User: The target is an ABM domain-containing protein from Deinococcus, and the binder is a nanobody.

Target sequence: MMLSGEWVHYTEQRGDLPRLWALAQTWAKLPGFAGAEVLYSPGQATKAGELYLLVSRWQGEVPQLELPAGAKGWSFAVLPPEARPR

Starting nanobody: QVQLQESGGGLVQPGGSLRLSCAASGSTFSAYIFGWYRQAPGKQREQVATINVGSGTVYADSVKGRFTISRDNAKNTVYLQMNSLKPEDTAVYYCNAKLAFGPPRGPQSWGQGTQVTVSS

This is the structural model for those sequences.
Amino acid sequence: MMLSGEWVHYTEQRGDLPRLWALAQTWAKLPGFAGAEVLYSPGQATKAGELYLLVSRWQGEVPQLELPAGAKGWSFAVLPPEARPR
Amino acid sequence: QVQLQESGGGLVQPGGSLRLSCAASGSTFSAYIFGWYRQAPGKQREQVATINVGSGTVYADSVKGRFTISRDNAKNTVYLQMNSLKPEDTAVYYCNAKLAFGPPRGPQSWGQGTQVTVSS
């Protein structure tokens, strides 16, 4: 299967939205960055805060990203259109 | 909604140089990722270069070392300096913009294009 050349990184963090937003701003300056948005999951909040998901889009492989303590991250290649089921 | 207008295309001999400009208006320039794309007759539009909000760049392999994308936030303008031009660089060149922060597959703005012809 040929890679599409597009990648998505998911960064999950509970609470501390200002820290997550600052991280996104830092990444927005890196080569390959193609956009981002921050999502949250209504109904999954705990005493420790909202559950946030930073979705960043990259042209080419995601670079080595440093994640702050308590955050989790995963990278996925976007499935090319010809590989999608009909 | 950002509006884009390209200029600087023309006819040039192989080995020559051109500088394309993309003037942006109607929105906050500094919030956008910009790109140059090109389309030759009978071919799909292809990405040539992109520049993000921190001036980080990506180039197609076919132009790397010959083309340079830049942005001037004070003039709301994106440039493509094209050096060592080859006949295979002949295409309509388009400027593109999208917000750095927004949904995936959000709206993109396109200029109307400028023709570059490299002919001996």

Where is the site?

Advisor: It spans a target helix (W21 to K29), the following loop, and strand residues including A34, A36, R57 and Q59. All structures and binding outcomes here are predicted, not measured. Numbering runs sequentially along each chain, not by an antibody scheme.

User: Compare each nanobody mutant with the incumbent, the best design so far. True or false: G102M weakens predicted binding.

Advisor: True, it is predicted to weaken. In CDR3, the backbone of G102 hydrogen-bonds to target A36 and R57, whereas the mutant cannot be placed reliably. Such a close approach may leave little room for a side chain.

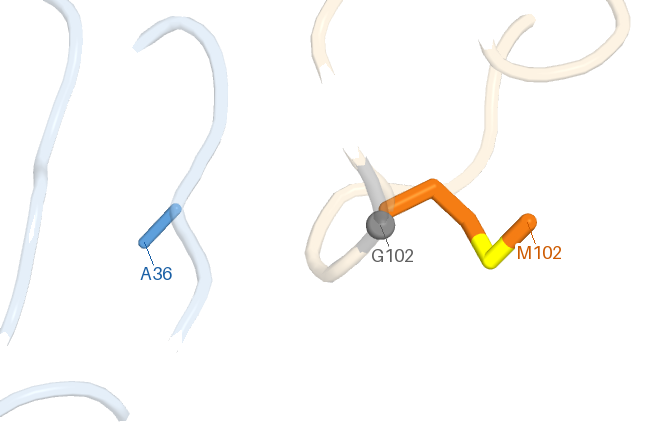
G102M beside target A36, with the old side chain gray, the new one orange and target residues blue. Only one of the repeated predictions is pictured each time, with dashes for its possible hydrogen bonds; some don't hold up in repeat predictions, and the text doesn't count them.

User: Is N52K+T57R+P103I tolerated without loss of predicted affinity?

Advisor: No, a large loss is predicted. In CDR2, N52 hydrogen-bonds to the backbone of target A28, K29 and L30, while binder T57 and P103 only graze the target. The mutant's placement is uncertain. Lysine may be too long to replace asparagine's bonds, but its effect is not isolated.

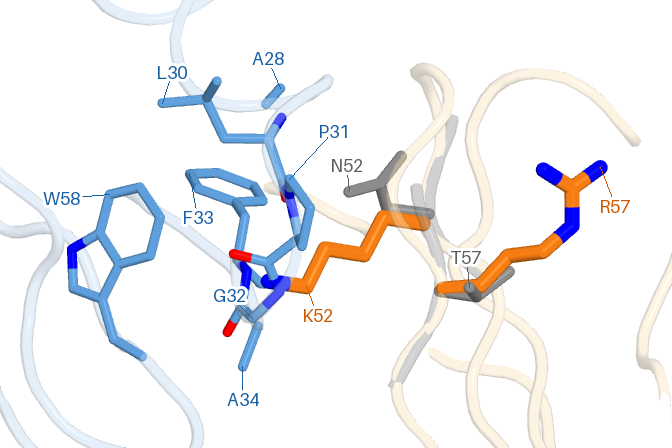
N52K+T57R laid onto the incumbent's pose, near target A28, L30 and P31.

User: Would you expect N52R+P103V+P104N to destabilise the complex?

Advisor: Yes, it is likely much less stable. The mutations remove both N52's hydrogen-bonding amide and the P104 ring that rests against target R57. No dependable arrangement emerges, and either loss could contribute.

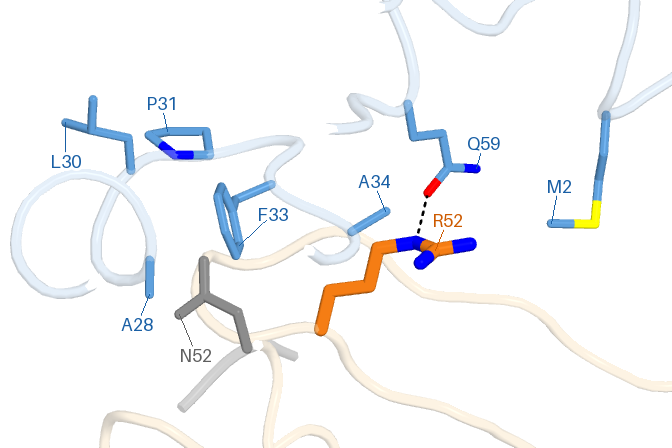
N52R near target A28, L30, P31 and F33.

User: Is P103W expected to increase affinity?

Advisor: No, a decrease is expected. Binder P103 only brushes target E37 and R57, yet the mutant has no clear docking position. Proline's rigid ring may shape CDR3, or tryptophan may be too bulky.

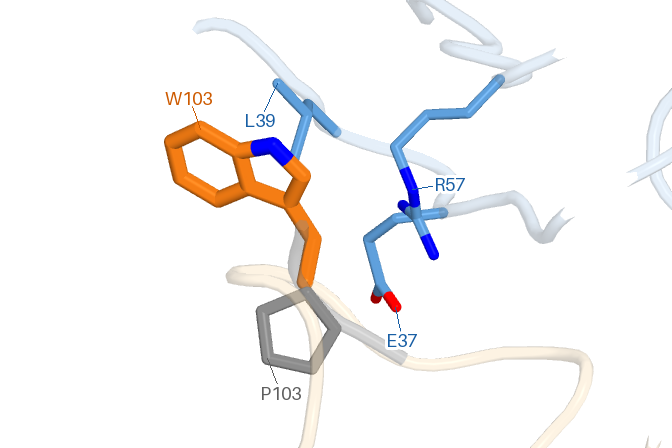
P103W near target E37, L39 and R57.

User: Explain whether G54M+T57I+G102H gains or loses modelled affinity.

Advisor: It loses modelled affinity. Binder G54 and T57 skim the target's helix end and loop, and G102 bonds to target A36 and R57. The new contacts are uncertain, but replacing glycines could crowd the interface or strain the binder's loops.

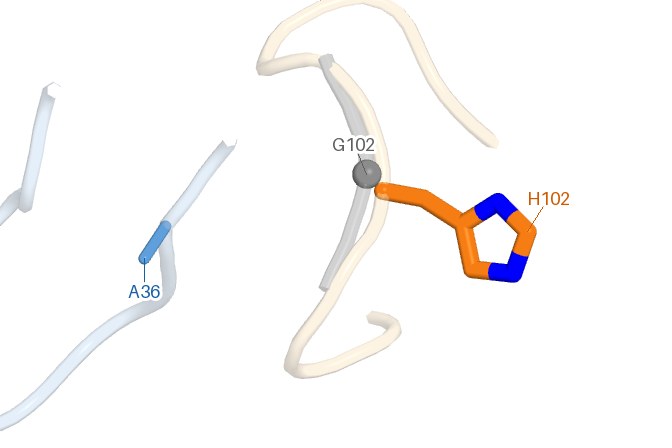
G102H beside target A36.

User: Does G102A+P103F+R105E leave predicted affinity intact?

Advisor: No, predicted affinity drops. Binder R105 lies near the similarly positive target R84, so glutamate could ease repulsion, but the mutant finds no convincing fit. Disturbing G102 and P103 beside the target strand may outweigh any such benefit.

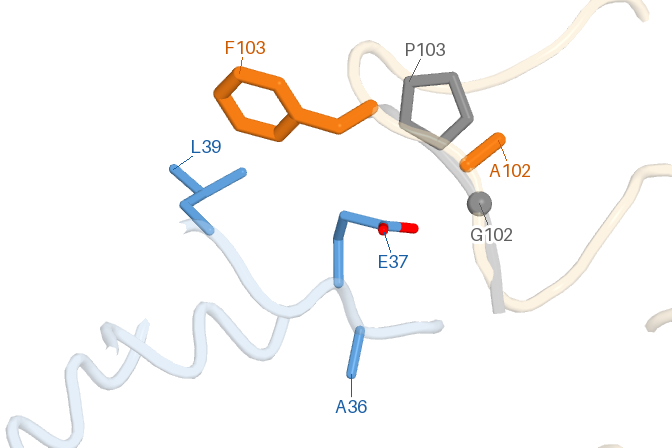
G102A+P103F near target A36, E37 and L39.

User: True or false: I33S+N52F+A100M gives weaker computed binding.

Advisor: True, computed binding weakens. In CDR1, I33 sits against target F33 and A34, while binder A100 pairs backbones with target A36. Serine offers less nonpolar surface, and phenylalanine cannot make N52's side-chain hydrogen bonds. With the mutant's position unresolved, these are only possible causes.

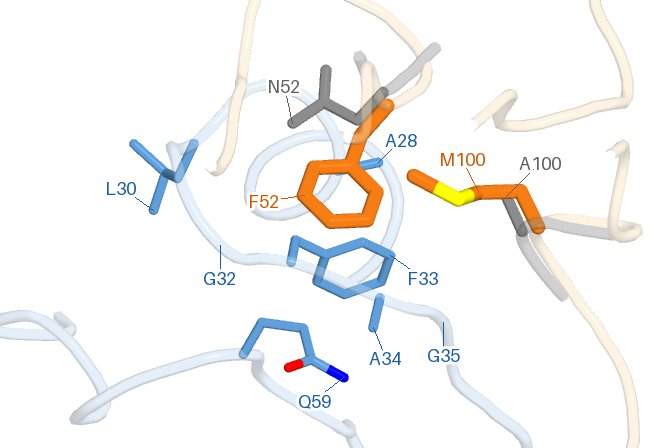
N52F+A100M near target A28, L30, F33 and G35.

User: Is T50D+V53I+A100G predicted to be tolerated without losing affinity?

Advisor: No, a loss is predicted. Binder T50 lightly touches target Q59, V53 leans on target A28, and A100 bonds to target A36. The mutant has no trustworthy placement. Burying aspartate's charge could be costly, and glycine could loosen the backbone pairing.

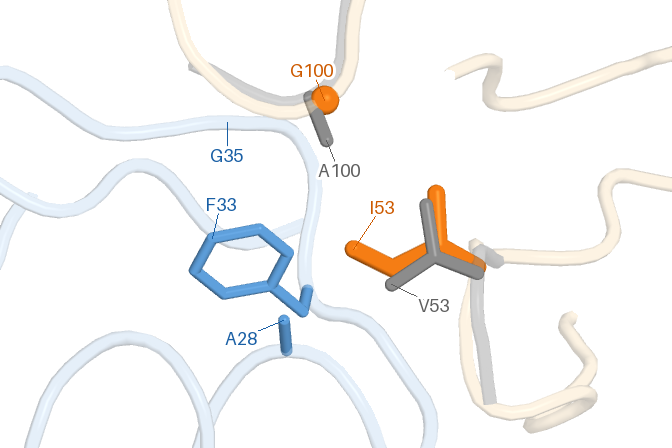
A100G+V53I near target A28, F33 and G35.

User: Would you expect G54V+K98V+F101W to destabilise the complex?

Advisor: Yes, strong destabilisation is predicted. Binder F101 nestles among target W21, A24, Q25, A28, F33 and A36, while G54 and K98 make only glancing contact. Tryptophan may overfill that pocket, though the mutant's contacts cannot be assigned and the other mutations may matter.

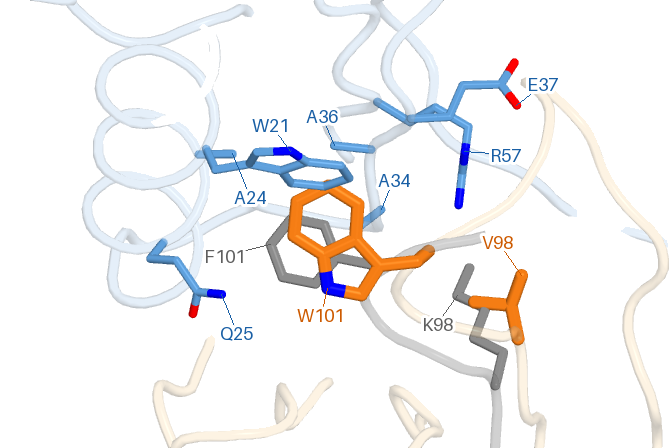
F101W+K98V near target W21, A24, Q25, A34 and A36.

User: Does V53Y+K98N+F101L gain or lose predicted affinity?

Advisor: It loses predicted affinity, so the starting design remains the incumbent. Leucine may underfill the pocket that holds binder F101, and tyrosine may crowd target A28 where valine fits. No reliable structure separates these possibilities.

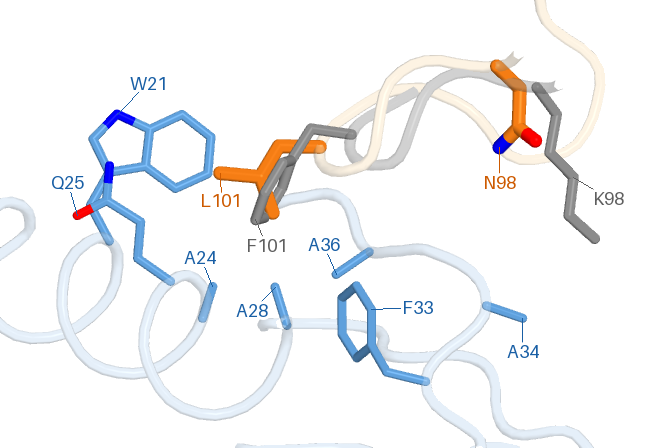
F101L+K98N near target W21, A28, F33 and A34.

User: Does G56A leave computed affinity unchanged?

Advisor: No, computed affinity rises greatly, and this mutant becomes the incumbent. Binder G56 hardly reaches target K29 and P31, whereas alanine's methyl group settles against the P31 ring. It plausibly fills a small gap with nonpolar contact. The gain comes even though binder F101 loses its packing against target F33.

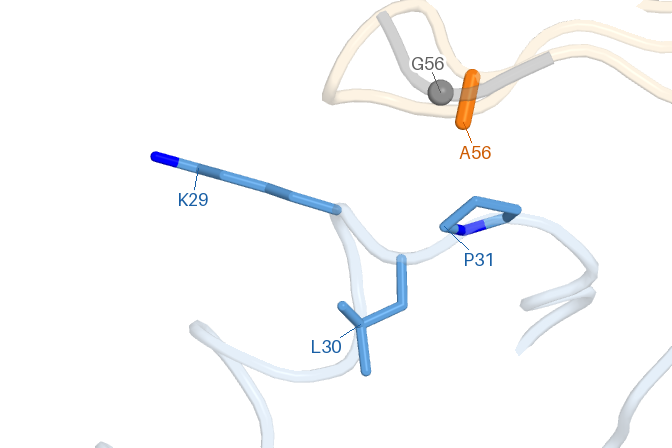
G56A beside target K29, L30 and P31.

User: Is I33W+V53I+V58A expected to increase affinity?

Advisor: No, a large decrease is expected. In the incumbent, I33 meets target F33 and A34, V53 meets target A28, and V58 meets target Q59. The mutant does not dock convincingly. Tryptophan could wedge the surfaces apart, while alanine could leave a gap.

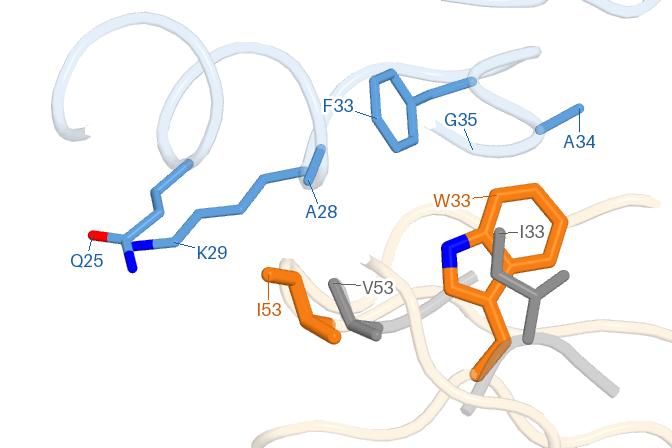
I33W+V53I near target A28, F33 and A34.

User: True or false: G54E+A100T+P103Q weakens modelled binding.

Advisor: True, modelled binding is far weaker. Binder G54 and P103 make little contact, but A100 pairs with target A36, and branched threonine may fit poorly so near the strand. The mutant's geometry is uncertain, so no single mutation takes the blame.

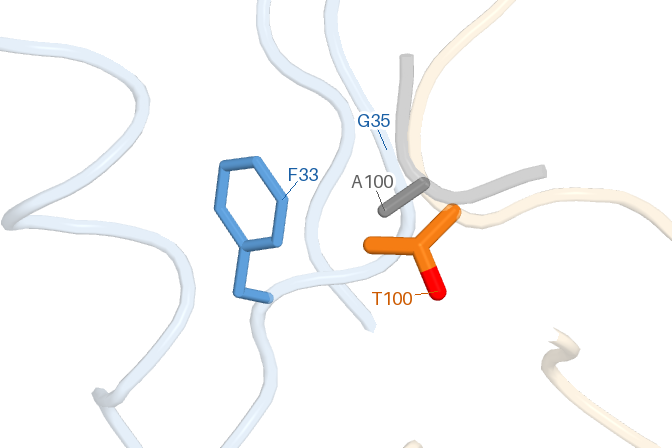
A100T beside target F33 and G35.

User: Is A31S+V53I+R105G tolerated without loss of predicted affinity?

Advisor: Yes, and predicted affinity even improves, making this the incumbent. Binder position 31 has no persistent contact before or after. I53 keeps valine's contact with target A28, R105G removes a positive charge near target R84, and binder F101 regains target F33. Reduced repulsion or fuller packing could explain the gain, although V53I also appears in losing combinations and is not isolated here.

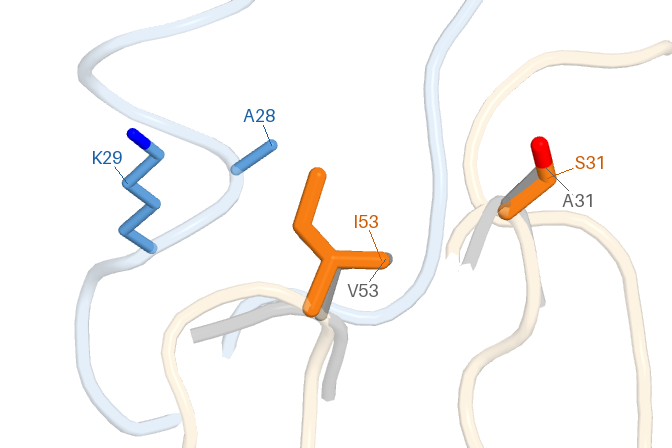
V53I+A31S, with target A28 and K29.

User: Would you expect S30D+K98R+P107G to destabilise the complex?

Advisor: No, the complex is predicted to be more stable, and these mutations join the incumbent. Binder positions 30 and 107 make no lasting contact either way. K98, which by now hydrogen-bonds to the backbone of target A34, gives way to an arginine that merely grazes target A34 and Q59. Binder F101 also loses target F33. These contacts do not explain the gain.

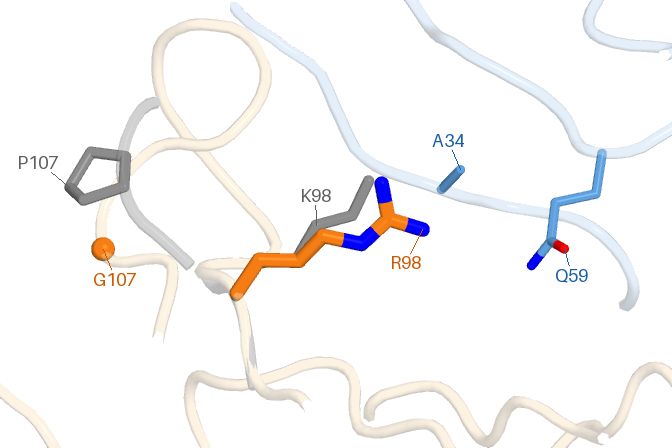
K98R+P107G, with target A34 and Q59.

User: Is G107R expected to increase affinity?

Advisor: No, a decrease is expected. Neither residue holds a contact with the target, and binder F101 regains target F33, so the interface offers no clear cause. Glycine may permit a CDR3 bend that arginine, like the original proline, makes less easily.

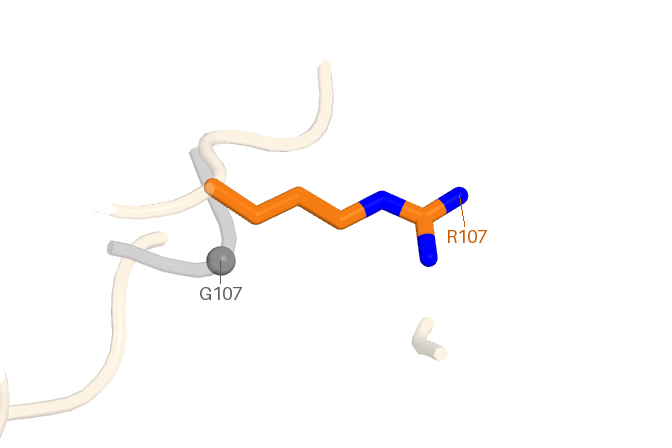
G107R, with no target residue close enough to draw.

User: Explain whether G102D gains or loses computed affinity.

Advisor: It loses a great deal of computed affinity. D102 keeps the backbone pairing with target A36, but the hydrogen bond to target R57 disappears, as does binder P104's packing there. Aspartate might look like a good partner for arginine, yet the local backbone fit seems to matter more than charge. That agrees with the loss for methionine at this position.

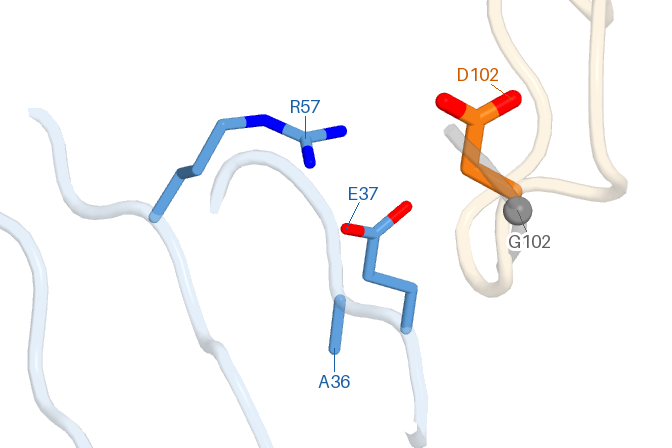
G102D near target A36, E37 and R57.

User: Does S55G+T57A+Q108E leave predicted affinity intact?

Advisor: Yes, predicted affinity is about the same, and the incumbent stays. None of these positions steadily touches the target in the incumbent. In the mutant, E108 just reaches target M1 and binder F101 regains target F33, a contact that comes and goes without tracking the outcomes.

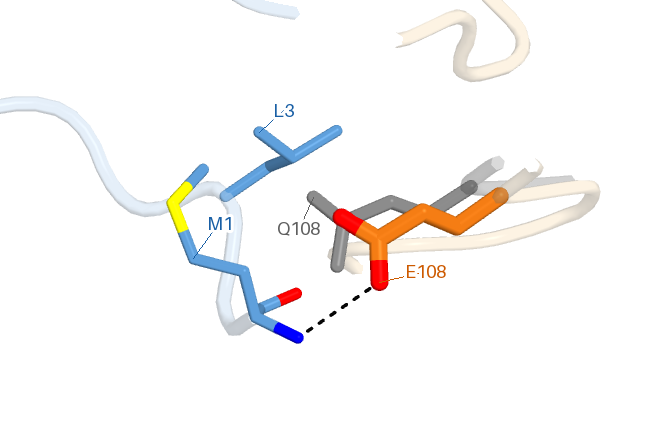
Q108E near target M1 and L3.

User: Which design is best overall?

Advisor: The one carrying S30D+A31S+V53I+G56A+K98R+R105G+P107G. Its predicted binding is far better than the starting design's, and its interface is modelled with confidence.

Final sequence: QVQLQESGGGLVQPGGSLRLSCAASGSTFDSYIFGWYRQAPGKQREQVATINIGSATVYADSVKGRFTISRDNAKNTVYLQMNSLKPEDTAVYYCNARLAFGPPGGGQSWGQGTQVTVSS

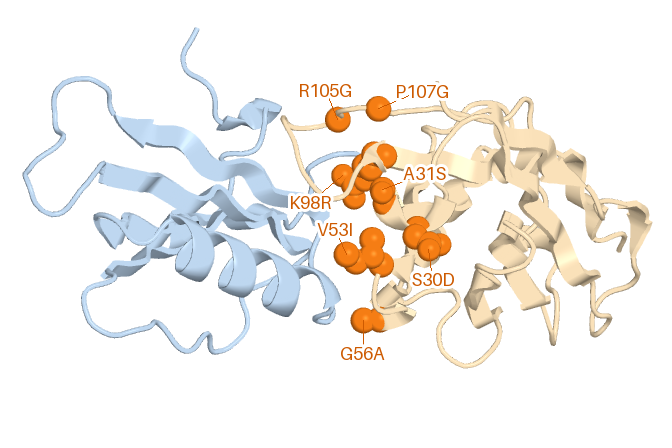
The whole final complex, with the target pale blue, the binder pale orange and side chains that differ from the start as orange spheres.

User: What does this target want from a binder?

Advisor: The predictions favor a CDR3 lying close along the target strand. Small A100 and G102 pair backbones with target A36, G102 and P104 engage target R57, and F101 sets a phenyl ring between the target's helix and strand.

In CDR2, they favor N52's short amide for the backbone of target A28 and L30, an aliphatic residue at 53 against target A28, and alanine at 56 against target P31, the only gain traced to a single mutation. Nonpolar I33 covers target F33 and A34, while binder Q47 and T50 hydrogen-bond to target Q59 and V58 rests against it.

The predictions argue most directly against replacing binder G102, or placing tryptophan at 103 or arginine at 107. More tentatively, since the evidence comes from combined mutations, they favor keeping binder I33, N52, A100 and F101 and avoiding positive charge near target R84.